User: The target is a putative 2'-deoxynucleoside 5'-phosphate N-hydrolase 1 from the Patescibacteria group.

Target sequence: MNKDIKIYFAGSIRGAEADRKNYLRIIKELKKRYIVLTEHVGNEKMLHKEKKLTDKEIESRDMRWLKEADFVVAEITSPSHGVGIELNESKHQKKPILCIHKNNDKKISAMISGCDDFFVASYTNIDDAISHVESFVKKNQ

Starting nanobody, numbered sequentially along the chain: QVQLQESGGGLVQPGGSLRLSCAASGSISDLGNVGWYRQPPGKQREWVATINRGGRTLYADSVKGRFAISRDNAKNTVYLQMNDLKPEDTAVYYCNAYRGGERSWGQGTQVTVSS

The predicted pose of the binder on its target:
Amino acid sequence: MNKDIKIYFAGSIRGAEADRKNYLRIIKELKKRYIVLTEHVGNEKMLHKEKKLTDKEIESRDMRWLKEADFVVAEITSPSHGVGIELNESKHQKKPILCIHKNNDKKISAMISGCDDFFVASYTNIDDAISHVESFVKKNQ
Amino acid sequence: QVQLQESGGGLVQPGGSLRLSCAASGSISDLGNVGWYRQPPGKQREWVATINRGGRTLYADSVKGRFAISRDNAKNTVYLQMNDLKPEDTAVYYCNAYRGGERSWGQGTQVTVSS
């Protein structure tokens, strides 16, 4: 059942290395249960392959994946223009949206925390992040 | 900056109930998501439940069916109703919320489940 569920995972590709390591760990755990359309996020080898794509090809691929997705999960610890665009597009497509960030002292955008339909949560460790996603998927099936 | 005050913790026997309150300075309708978290003895803080601005709720698997999060705008308070409490629910419980993108935590309230 869960193996047919498609998640678009959004995260800052140009964020801190520690952020990318968290994305990779989260995606690894999610792939045990779901299809993660954006499995390349946080993976340096796959990001290297992305350098061979034009900007239009990247944009078109990501928009197709958003259209395909059943759920959108965004890691918003590090600000990203791309994540912002993906979140807004997902909102317009009426996708269920969960935003997660590390439990730290940094602000997040009021454009995210102020949106009625977004779930926003902090996580302390990877198990906590996965718990958010699991509950979110189950609630919105 | 929002200030949050948790209350309602205490000592309770297994199978018992408690209702935690998270009172906010200002209106809770001005806040983003409100979440309950807990820190068991010797462990990291973990997520328990979330209620978003639209009133939709999420629960960790360990508490689903036993805990209920709600908001009462008239009282500027978010509640966590905890039923069928177990020893493993023993923790300091914290709420958090966002205003202007800034996250605030309460001071915590101790819940102890022991026979």

Advisor: All structures and binding changes here are computed by a prediction model, not measured.

User: If you tried Tyr98Phe in the binder's CDR3, what outcome would you anticipate?

Advisor: A decline in predicted binding, so the starting design remains the baseline. Phenylalanine still packs against the target's Ile108, Ser113 and Val120, but loses tyrosine's hydrogen bond and packing with His101. This suggests the position benefits from a polar group.

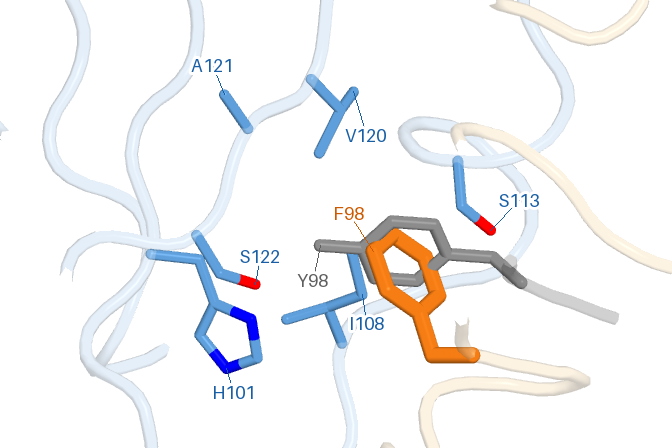
Tyr98Phe near target His101, Ile108 and Val120, with the old side chain gray, the new one orange and target residues blue. These views use one predicted model apiece and draw its polar contacts as dashes; only those that persist from model to model count as bonds in the text.

User: Is Asn52Tyr, in CDR2, likely to strengthen binding?

Advisor: No, it probably weakens it greatly. Asparagine rests against the target's Phe119, whereas this mutant has no reliable docked position, leaving no contacts to explain the loss.

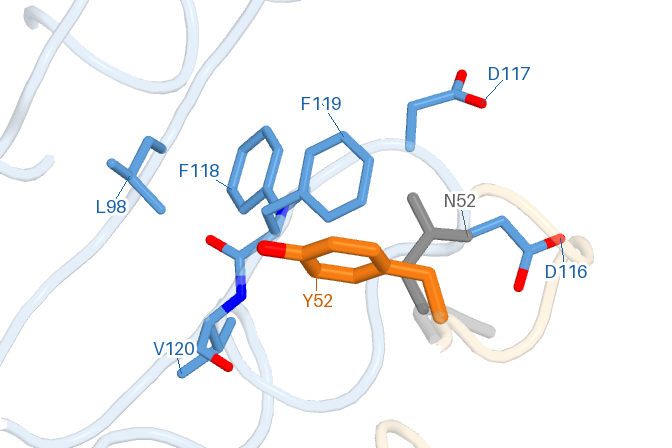
Asn52Tyr overlaid on the baseline's pose, near target Phe119 and Val120.

User: In the model, does Gly54Ser in CDR2 tighten or loosen the complex?

Advisor: It tightens the modelled complex and becomes the baseline. Serine keeps glycine's backbone hydrogen bond to the target's Asp116 and adds a bond to Asp117. A small hydroxyl donor plausibly suits this acidic loop.

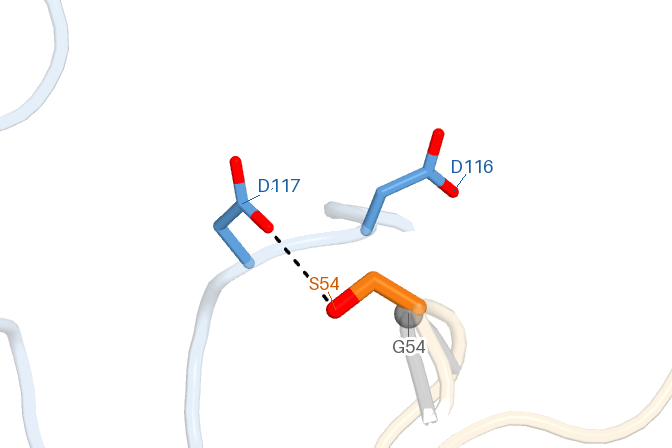
Gly54Ser beside target Asp116 and Asp117.

User: Does Gly101Arg in CDR3 make the binder bind better?

Advisor: No, predicted binding stays about the same, so glycine stays. Its backbone bond to the target's Ile108 disappears in the mutant, and arginine sits near the similarly charged Lys107. New framework contacts may compensate.

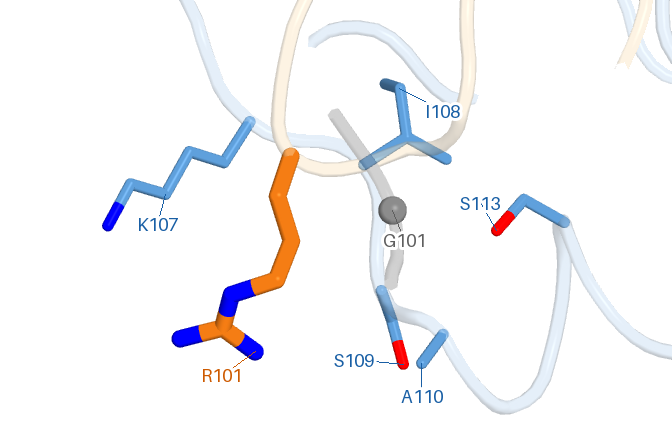
Gly101Arg near target Lys107 and Ile108.

User: What would you anticipate from Arg53Tyr in CDR2?

Advisor: A large predicted decline. Arginine forms a salt bridge with the target's Asp116 and hydrogen-bonds to the backbone of Gly114. Tyrosine offers only a bond from its own backbone to Asp116, and the binder's Ser54 loses its bond to Asp117. Positive charge seems to help hold this baseline against the acidic loop.

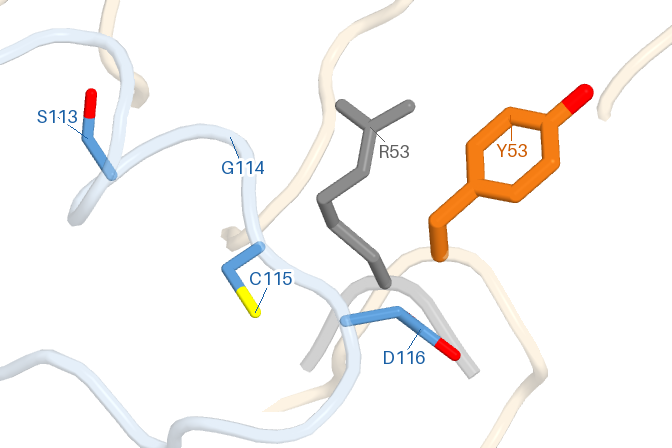
Arg53Tyr near target Gly114 and Asp116.

User: Is Thr57Ile, also in CDR2, likely to strengthen binding?

Advisor: No, it is predicted to be far weaker. Both residues only graze the target's Phe119 and Lys139, so direct contacts don't explain it. The binder's Asn33 and Ser54 lose bonds to the target backbone, so the bulkier side chain may disturb how the loops sit.

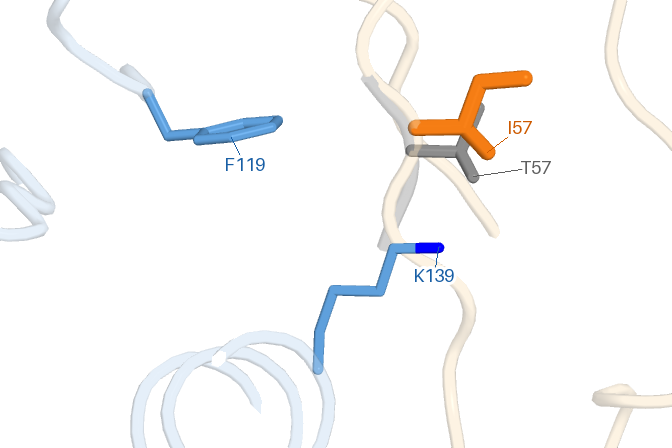
Thr57Ile near target Phe119 and Lys139.

User: Does Asn33Tyr in CDR1 tighten or loosen the modelled complex?

Advisor: It tightens it in the model, and this mutant is the new baseline. Asparagine's bonds to the backbone of target Phe118 and Val120 give way to a ring packed against Val120. The binder shifts, bringing its framework Tyr37 against target Thr124 and its Trp47 against target Asp128. The gain may come from this new seating as much as from the ring.

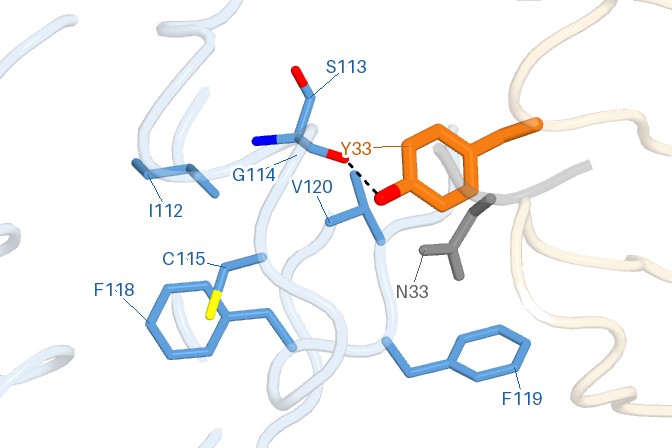
Asn33Tyr near target Phe118, Phe119 and Val120.

User: Does Asn52Ser improve binding?

Advisor: No, predicted binding is far worse. Asparagine lies against the target's Phe119, but with serine the model finds no convincing arrangement. Since serine is small, crowding alone cannot account for this position's sensitivity.

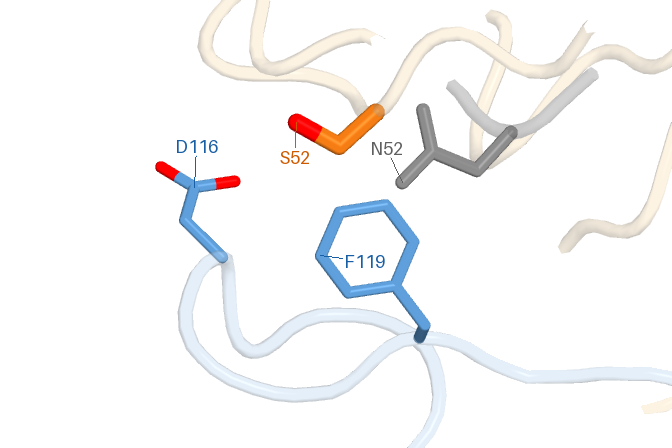
Asn52Ser near target Asp116 and Phe119.

User: And what would you expect from Asn52His?

Advisor: A steep predicted decline. The docking again becomes uncertain, so it is unclear what replaces the contact with target Phe119. The baseline keeps asparagine.

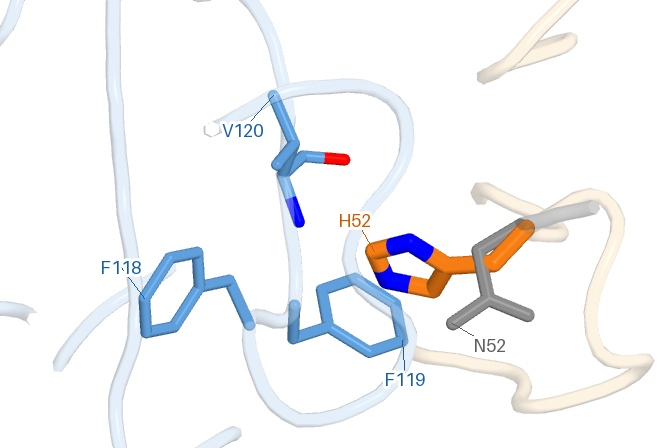
Asn52His overlaid on the baseline's pose, near target Phe118, Phe119 and Val120.

User: Is Arg103Gly in CDR3 likely to strengthen binding?

Advisor: Yes, likely, and it is carried forward. Arginine touches the target's His101, Asn103 and Asn104, while glycine makes no lasting contact. However, the binder's Tyr98 leaves target Ile108 for His101 and the Asn104 backbone, and the binder's Asn96 bonds to target Ser122. Removing the long side chain may free room for its neighbors.

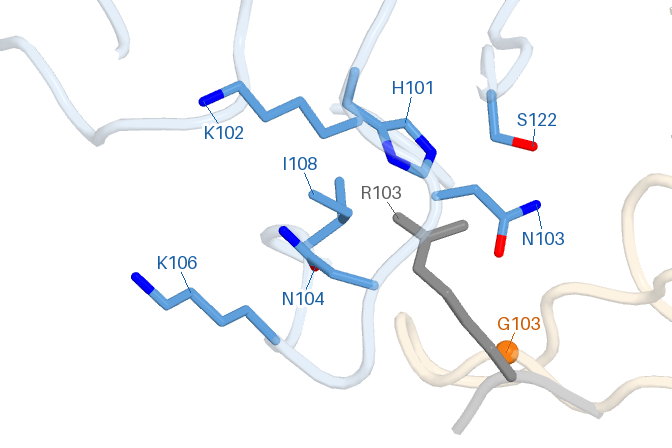
Arg103Gly near target His101, Asn103 and Asn104.

User: Do Thr57Ser and Gly103Asn together tighten or loosen the modelled complex?

Advisor: They tighten it in the model, and both join the baseline. Serine preserves the backbone and side-chain bonds that threonine now makes to the target's Lys139. Where glycine had no steady partner, the binder's Asn103 bonds to the target's Asn103 and the backbone of its Asn104. A short amide plausibly suits that polar loop, but neither replacement can be credited alone.

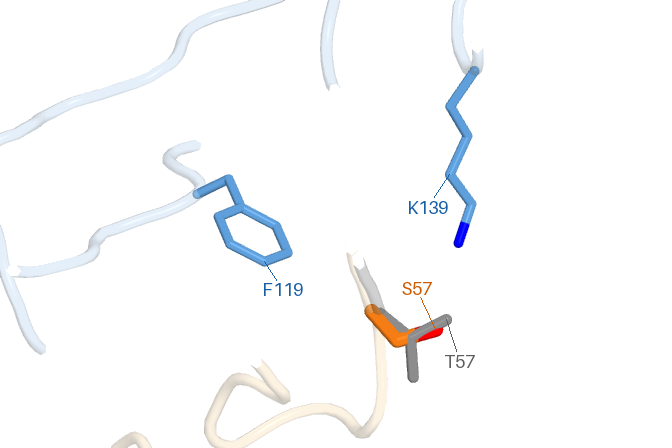
Thr57Ser, one of the paired replacements, near target Phe119 and Lys139.

User: Does Ser57Pro make it bind better?

Advisor: No, predicted binding is about the same, and serine stays. Proline lacks both a hydroxyl and a backbone NH, and only brushes the target's Lys139. Serine's hydrogen bonds there appear dispensable.

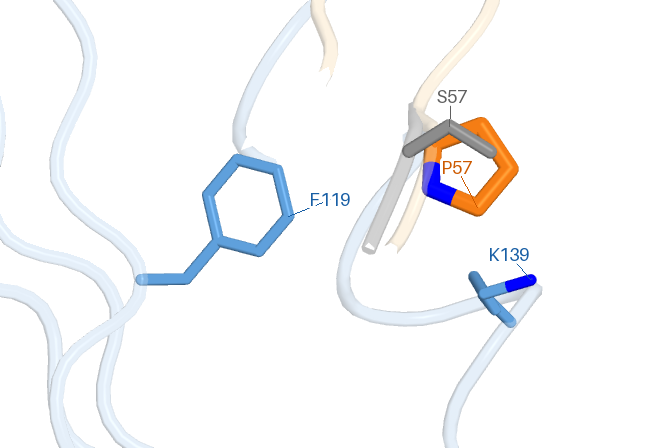
Ser57Pro near target Phe119 and Lys139.

User: What outcome would you anticipate for Tyr98Asp?

Advisor: Essentially no predicted change, so tyrosine is kept. It packs against the target's His101 and Asn104 and bonds to Asn104 and the Lys106 backbone. Aspartate instead bonds to target Asn103 and Ser122. Hydrogen bonding may matter more here than the ring, consistent with phenylalanine's result on the starting design.

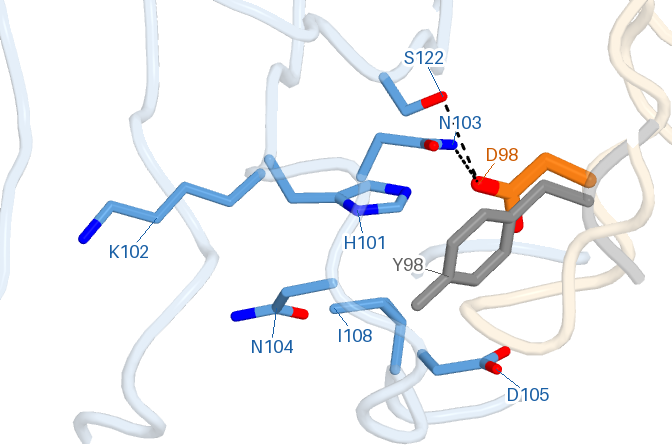
Tyr98Asp near target His101, Asn103, Asn104 and Ser122.

User: Is Asn52Gln likely to strengthen binding?

Advisor: No, it is probably neutral, and the baseline stands. Glutamine keeps the contact with target Phe119 and reaches the backbone of Val120 with a hydrogen bond. Losses at the binder's Ser57 and Tyr98 may offset that.

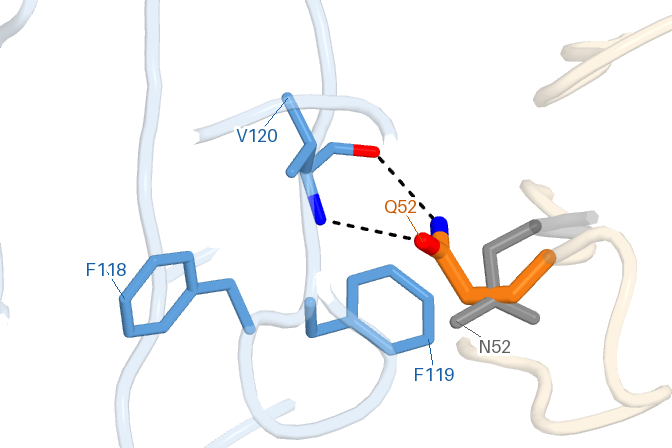
Asn52Gln near target Phe119 and Val120.

User: Does Tyr59Phe in CDR2 tighten or loosen the modelled complex?

Advisor: Neither; it is about unchanged, and tyrosine stays. This residue bonds to the target's Ser135 through its backbone, which phenylalanine does equally well without the hydroxyl.

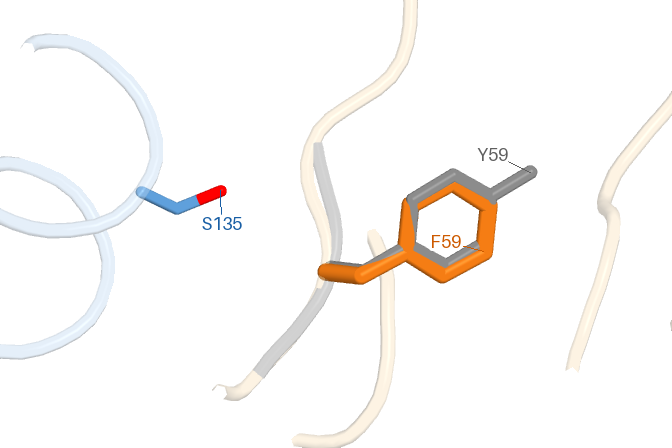
Tyr59Phe beside target Ser135.

User: Does Asn52Ala make the binder bind better?

Advisor: No, predicted binding stays about level, and asparagine remains. Alanine still touches the target's Phe119, so the amide seems unnecessary here. Contacts don't explain why alanine is tolerated when serine was not, though the baseline has changed between those mutants.

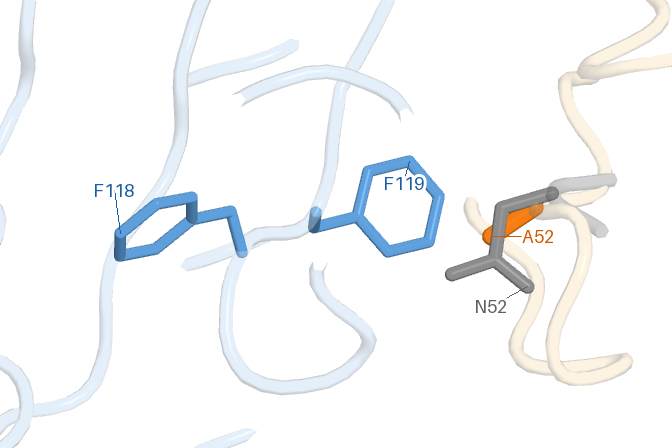
Asn52Ala near target Phe118 and Phe119.

User: Which design comes out best overall?

Advisor: The baseline carrying Asn33Tyr, Gly54Ser, Thr57Ser and Arg103Asn. It is predicted to bind far better than the starting design, with a confidently modelled interface.

Its sequence is: QVQLQESGGGLVQPGGSLRLSCAASGSISDLGYVGWYRQPPGKQREWVATINRSGRSLYADSVKGRFAISRDNAKNTVYLQMNDLKPEDTAVYYCNAYRGGENSWGQGTQVTVSS

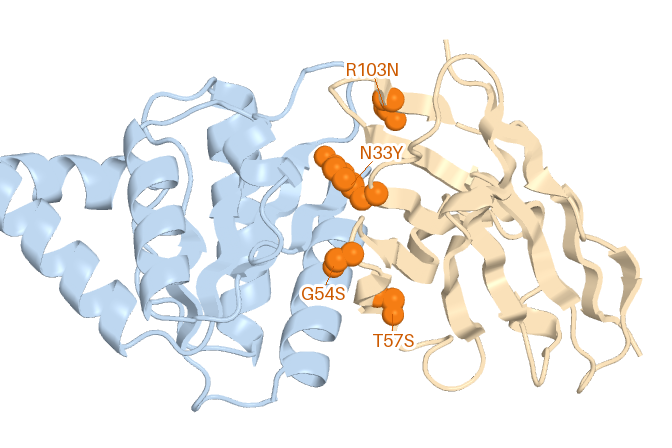
The whole final complex, with the target pale blue, the binder pale orange and side chains that differ from the start as orange spheres.

User: What does this target want from a binder?

Advisor: The predictions favor covering the target's strand from Phe119 to Ser122 and the neighboring helix. The binder's Tyr33 packs on Val120 and Ala121 and bonds to His101, while its Tyr37 bonds to the Ser122 backbone. Binder residues Thr50, Asn52, Arg56 and Leu58 gather around target Phe119. Along the helix, the binder's Trp47 lies against Asp128, Ser131, His132 and Ser135, its Leu58 meets Phe136, and its Asp61 pairs with Lys138. Of these binder positions, only 33 and 52 are varied, so the others' roles rest on modelled contacts.

Facing the target's loop around Asn103 and Asn104, the predictions favor a hydrogen-bonding side chain at binder position 98, and glycine or a short amide over arginine at 103. Near the target's Asp116 and Asp117, they favor binder Arg53 and Ser54, although neither keeps a steady contact in the final model. Binder position 57 accepts threonine, serine or proline, and 59 works through its backbone.

They disfavor phenylalanine at binder position 98, tyrosine at 53, isoleucine at 57, and tyrosine, histidine or serine at 52, each judged on an earlier baseline.